The target is the Hpt domain-containing protein from Euryhalocaulis.

Target sequence: MDEDEARRSTEQAIALFRSRFIERCANDAEAVRAWRKGRLSDDQDIISRLHKLAGLAGTFGFPELGREAAGIEDALSDGDEVSDAAWDSFLTRVDDVVSGSEDPVQGNPGE

Starting binder, a nanobody numbered sequentially along its chain: QVQLQESGGGLVQAGGSLRLSCAASGNSYSLWVMGWYRQAPGKEREFVAAIFLEDDTSYADSVKGRFTISRDNAKNTVYLQMNSLKPEDTAVYYCASQLGRYWGQGTQVTVSS

In silico complex, binder last:
Amino acid sequence: MDEDEARRSTEQAIALFRSRFIERCANDAEAVRAWRKGRLSDDQDIISRLHKLAGLAGTFGFPELGREAAGIEDALSDGDEVSDAAWDSFLTRVDDVVSGSEDPVQGNPGE
Amino acid sequence: QVQLQESGGGLVQAGGSLRLSCAASGNSYSLWVMGWYRQAPGKEREFVAAIFLEDDTSYADSVKGRFTISRDNAKNTVYLQMNSLKPEDTAVYYCASQLGRYWGQGTQVTVSS
Repeated sequence: MDEDEARRSTEQAIALFRSRFIERCANDAEAVRAWRKGRLSDDQDIISRLHKLAGLAGTFGFPELGREAAGIEDALSDGDEVSDAAWDSFLTRVDDVVSGSEDPVQGNPGE
Repeated sequence: QVQLQESGGGLVQAGGSLRLSCAASGNSYSLWVMGWYRQAPGKEREFVAAIFLEDDTSYADSVKGRFTISRDNAKNTVYLQMNSLKPEDTAVYYCASQLGRYWGQGTQVTVSS
């Protein structure tokens, strides 16, 4: 494999994992919406989904999403209520990421 | 801060097997996006395999069917099982976390014909 092919292979792998992260975001938003409507009752599943989003989002260039996910995760873990505004902000940001309306930030992910 | 330490490299005959380990220290979430890369002398570092969360894996075409990446969350360790090794697999193998934000020091794999 020449050097250009190696570089392209690496870049394609990174793009694949970003795509998988985005697909996960869409699935998590669907689960959150169903849970908020009472169609799901597993609070720990929602907390786990938020935990993983919070830990992954910065890696893929979405640190704001990560911060919002972490804030909601912390509130739910403490037994606190999360306002409709916080949920709406989070879900809107997820939708923007999924649709491509929010682009990933360049540079090192802050962790 | 995350630190990664590879181990398990060595000299092996063509057709043989080797298992690399990458132990993470410093935090518990460092294994969410883990990858193995390799670099032969005079060449650019190239992608080998990666694991995204528990069940998503990806492999370079040159290693598909021969190499398997896996993770043990209890040990904070990622493995690369390498079977049917070929001389062209000779390289320094590096593990990386978070798409290359953190890298290990590398472990040498040498496959003799």

All structures and binding effects here are computed estimates that await experimental confirmation.

## Candidate 1

Against the starting design, A50P+L53E loses heavily on predicted affinity. In the binder's CDR2, A50 rests on target F17, and L53 on target R24, K52 and L56. The variant cannot be placed reliably. Proline may distort the backbone, and glutamate, despite the basic neighbors, may suit target L56 poorly.

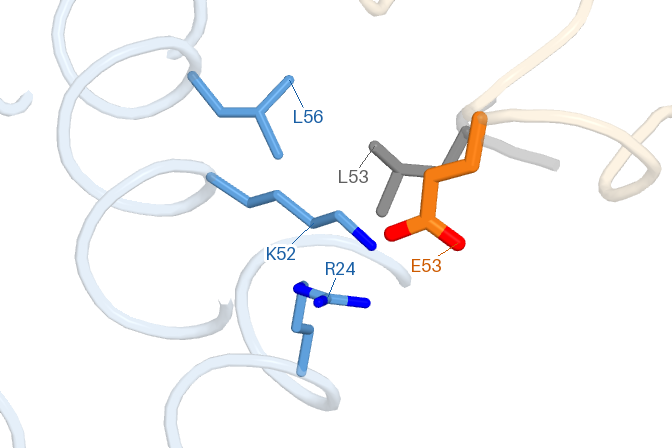
L53E, overlaid on the earlier pose, is shown with target R24, K52 and L56 (old side chain gray, new orange, target blue). Here and below, any dashes link polar atoms that lie close in one sampled model; the discussion ignores those that don't recur across predictions.

## Candidate 2

Y29M+L99S is predicted to bind less strongly than the running best, still the starting design. CDR1 position 29 makes no lasting contact with either side chain. In CDR3, L99 lies against target F17, T59 and F60, whereas serine hydrogen-bonds to target E111 in a shifted pose. That exposed polar contact probably does not repay the lost hydrophobic burial.

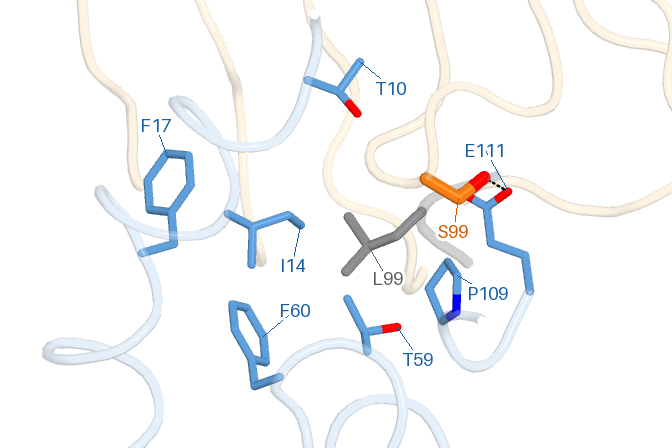
L99S is shown with target residues including F17, T59, F60 and E111.

## Candidate 3

For L53R+R101K, the computed binding verdict is strongly unfavorable. No dependable pose emerges to show what replaces the binder's L53 contacts or the packing of its CDR3 residue R101 on target P109. Arginine at 53 may be repelled by target R24 and K52.

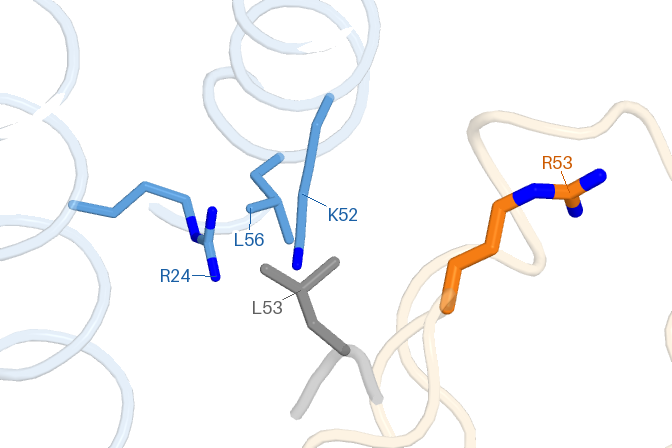
L53R is shown with target R24, K52 and L56.

## Candidate 4

With Y29I+L53K, binding is expected to weaken sharply, and the pose is unresolved. Binder Y29 has no stable contact to lose, so suspicion falls on the lysine, another positive charge beside target R24 and K52.

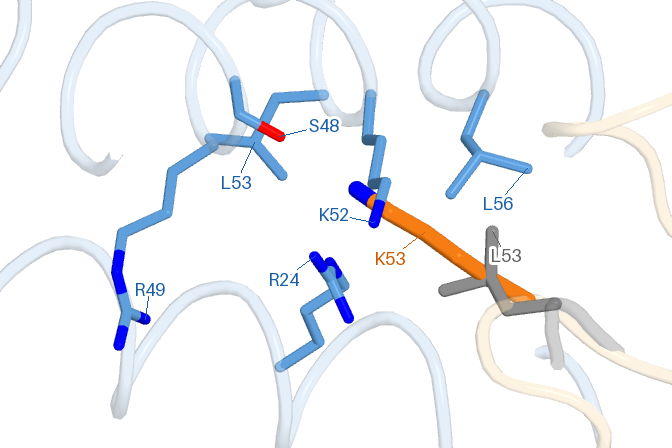
L53K, overlaid on the earlier pose, is shown with target residues including R24, K52 and L56.

## Candidate 5

L53F+S58A loosens the binder's predicted hold. Phenylalanine keeps position 53 hydrophobic but may be too bulky beside target L56, while alanine trims a CDR2 side chain that touches target F17. The pose is too uncertain to separate these effects.

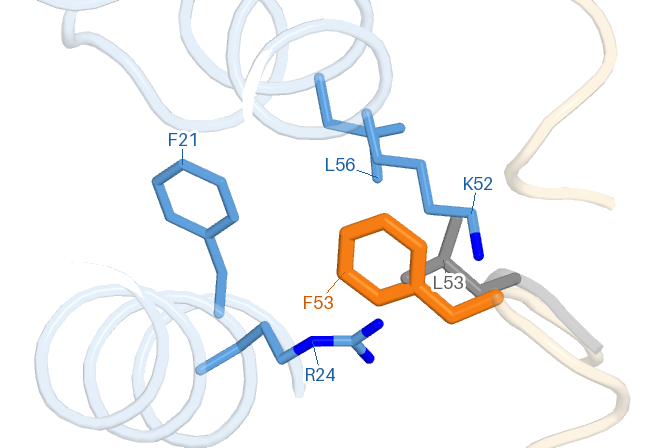
L53F is shown with target F21, R24, K52 and L56.

## Candidate 6

Y29V+L53Q is modelled as binding far more loosely, again without a reliable pose. Glutamine puts a neutral polar group where binder L53 meets target L56, suggesting that charge is not the only difficulty here.

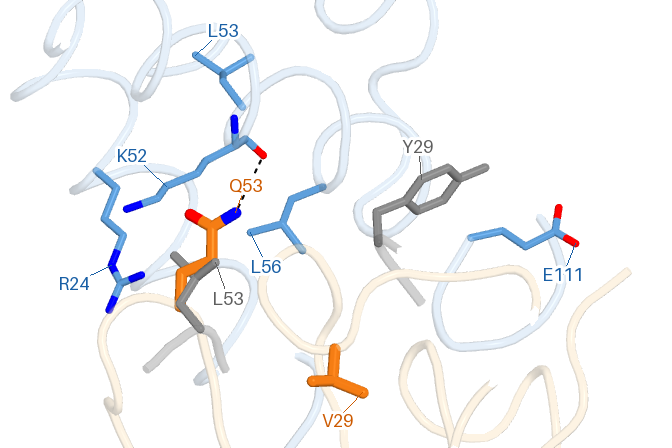
L53Q+Y29V is shown with target residues including R24, K52, L56 and E111.

## Candidate 7

Against the running best, Y29S+W32N wins on predicted affinity and replaces it. In CDR1, W32 packs against target H51, K52 and L56, whereas the smaller asparagine hydrogen-bonds to the backbone of target G55. Binder S29 grazes target T59.

The pose shifts, bringing binder L53 onto target G55 and moving binder E44 away from the like-charged target E3. Smaller CDR1 side chains may let the binder settle more closely, although neither mutation is tested alone.

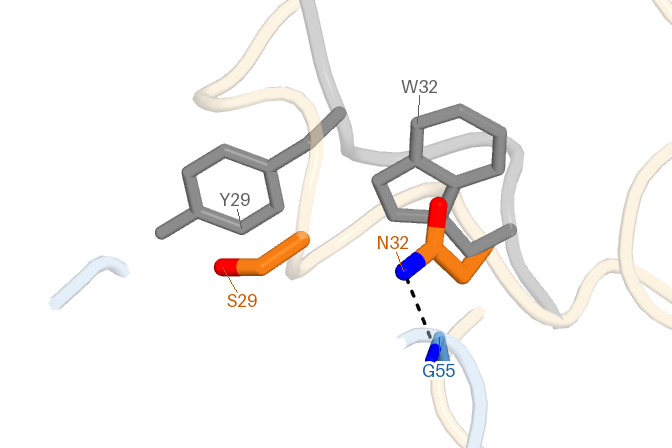
W32N+Y29S is shown with target G55, with the old binder overlaid on the new pose.

## Candidate 8

L53I+Q98A is predicted to bind much less strongly than the running best. Binder L53 now sits on target K52, G55 and L56, and Q98 in CDR3 only brushes target T59. The variant has no trustworthy pose, and the old contacts do not explain so large a loss from modest mutations.

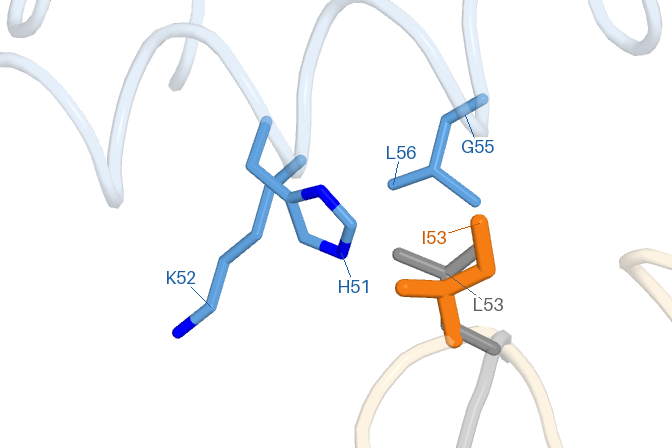
L53I, overlaid on the earlier pose, is shown with target H51, K52, G55 and L56.

## Candidate 9

For S29T+L53V, the computed verdict is strongly unfavorable, and no clear binding mode appears. Valine may be too short to cover target K52, G55 and L56 as leucine does, while threonine adds a methyl group near target T59.

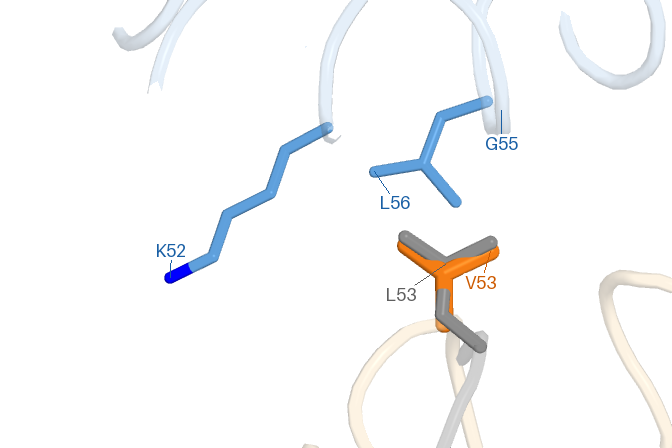
L53V, overlaid on the earlier pose, is shown with target K52, G55 and L56.

## Candidate 10

If F52I+Y102R is introduced, binding is expected to weaken greatly. Isoleucine at CDR2 position 52 still touches target F17 and L56, but a flat aromatic ring may fill that hydrophobic surface better. In CDR3, arginine loses the light contact of Y102 with target G110 and E111.

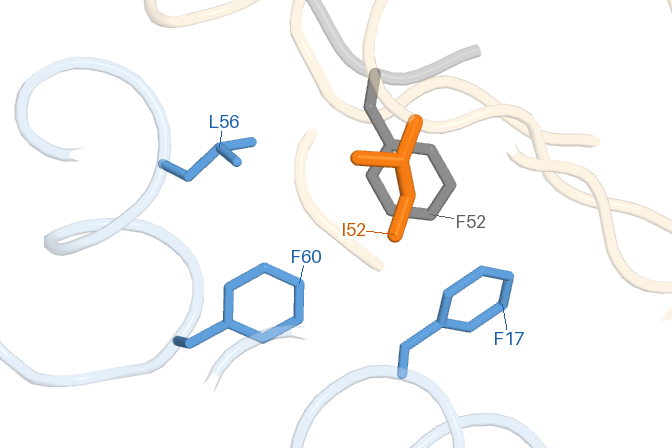
F52I is shown with target F17, L56 and F60.

## Candidate 11

L53W+L99Y makes the predicted hold much looser and leaves the pose undetermined. Binder L99 fits among target I14, F17, T59 and F60, and L53 lies against the helix bearing target G55. Large rings may crowd either site.

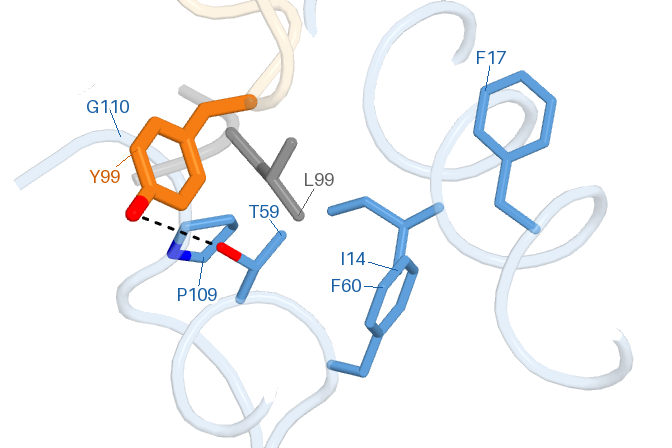
L99Y is shown with target residues including I14, F17, T59 and F60.

## Candidate 12

S58I+Q98G is modelled as binding more tightly and becomes the running best. Binder S58 touches only target F17, while isoleucine also reaches target L16 and R20, plausibly burying more nonpolar surface. Binder G98 skims target T59, as glutamine does.

In the shifted pose, binder V33 regains target F60, binder F52 regains target R20, and binder S29 forms a backbone hydrogen bond with target T59. Either mutation could drive this movement.

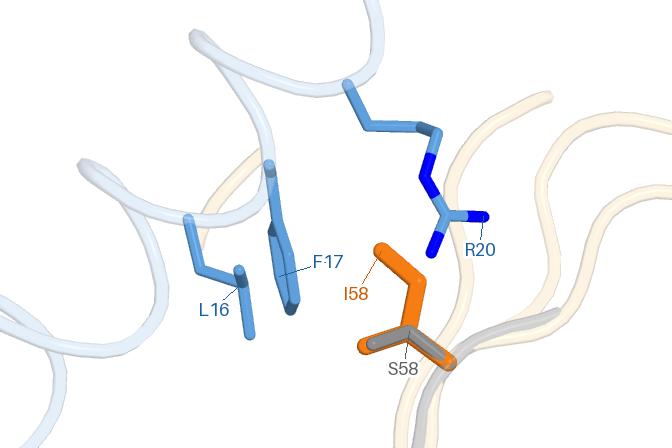
S58I is shown with target L16, F17 and R20, with the old binder overlaid on the new pose.

## Candidate 13

Against the running best, E54D+T57P loses heavily on predicted affinity. In CDR2, E54 has no persistent contact, and the T57 backbone hydrogen-bonds to target R20. The variant yields no credible pose, and these contacts do not account for the loss.

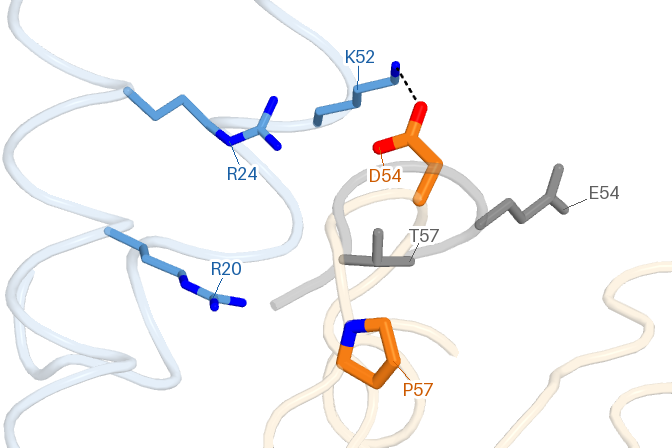
T57P+E54D is shown with target R20, R24 and K52.

## Candidate 14

L53I+E54D is predicted to bind more strongly and is carried forward. Unlike E54, the shorter binder D54 forms a salt bridge with target R24 and packs against target K52, apparently placing its charge well between them. Binder I53 keeps target L56 but releases K52. Elsewhere, binder N32 gains a hydrogen bond to target T59 as S29 loses its own, and binder D55 loses a salt bridge with target K52.

Each mutation appears earlier in a losing pair, so its effect probably depends on the surrounding sequence.

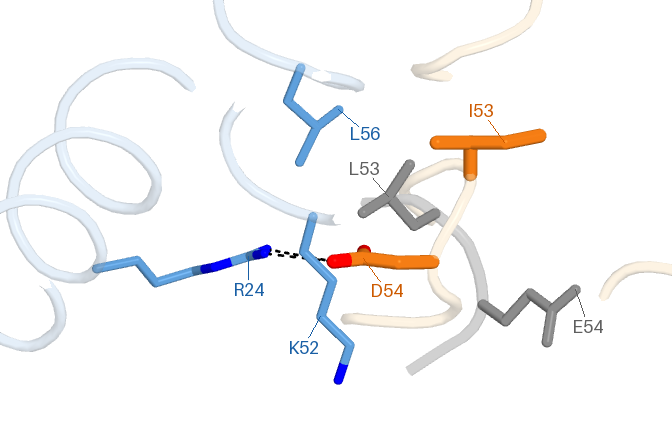
L53I+E54D is shown with target R24, K52 and L56.

## Candidate 15

For D55G+T57P, the computed verdict is favorable, giving a new running best. Binder position 55 has no lasting contact before or after. P57 retains the backbone hydrogen bond to target R20, presumably through its carbonyl, while binder I53 leaves target L56.

No new contact explains the gain. Glycine may ease the CDR2 turn enough to accommodate a stiffening proline, which would fit the different result for T57P in candidate 13.

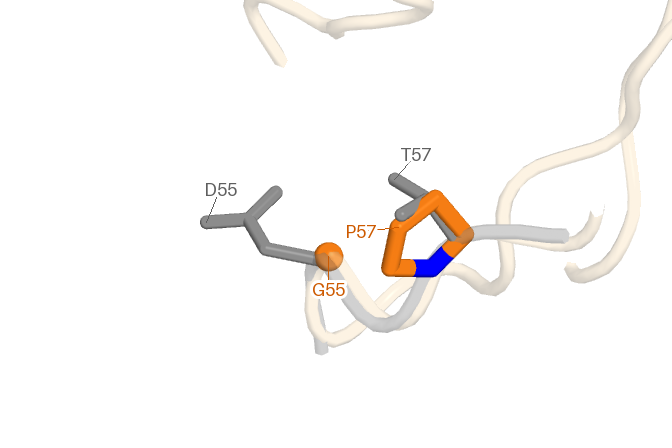
T57P+D55G is shown, with no target residue close enough to be drawn.

## Candidate 16

With S29Y+A50V, binding is expected to weaken sharply, and the binder cannot be positioned with confidence. Binder S29 lightly touches target T59 and G110, and A50 rests on target F17. Either larger side chain may lack room in the current arrangement.

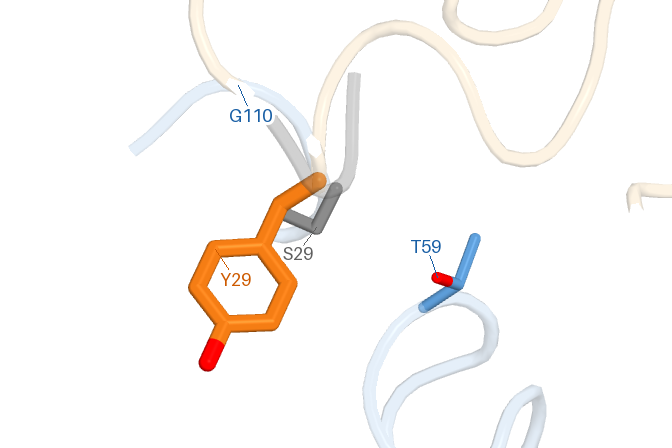
S29Y, overlaid on the earlier pose, is shown with target T59 and G110.

## Final design

Candidate 15 is the overall best, carrying Y29S+W32N+L53I+E54D+D55G+T57P+S58I+Q98G. Its modelled interface is confident, and its predicted binding is far stronger than that of the starting design.

Final sequence: QVQLQESGGGLVQAGGSLRLSCAASGNSSSLNVMGWYRQAPGKEREFVAAIFIDGDPIYADSVKGRFTISRDNAKNTVYLQMNSLKPEDTAVYYCASGLGRYWGQGTQVTVSS

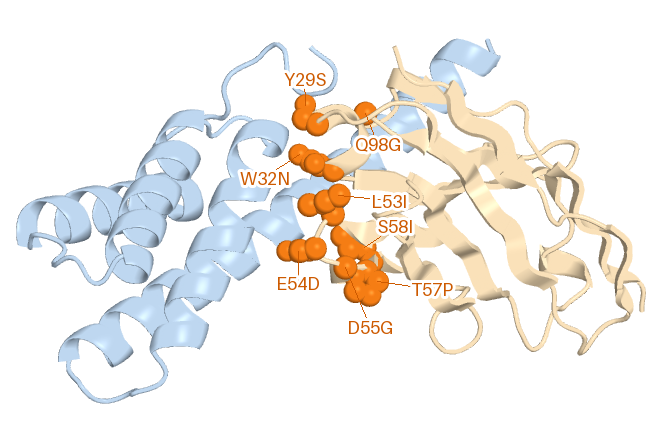
The whole final complex is shown with the target pale blue, the binder pale orange and the mutated side chains as orange spheres.

The predictions favor close-fitting hydrophobic coverage of target F17 and its neighbors I14, L16, L56 and F60. Binder V33, F47, A50, F52, I58 and L99 supply it, with a small side chain at 50, an aromatic ring at 52 and branched aliphatic groups at 58 and 99.

Around this core, they favor complementary polar groups. Binder D54 and D56 pair with the basic patch at target R20 and R24, and binder R101 pairs with target E111. Compact CDR1 residues suit the edge near target T59, where binder N32 forms a hydrogen bond. CDR2 does well with glycine at 55 and proline at 57 together.

Choices to avoid include charged, polar or aromatic residues at binder position 53, where only leucine and, alongside D54, isoleucine appear in favored designs. Valine at 53, larger residues at 50, loss of the ring at 52, and serine or tyrosine at 99 also accompany predicted losses. Because all mutations are tested in pairs, these preferences remain inferences that may change with the neighboring residues.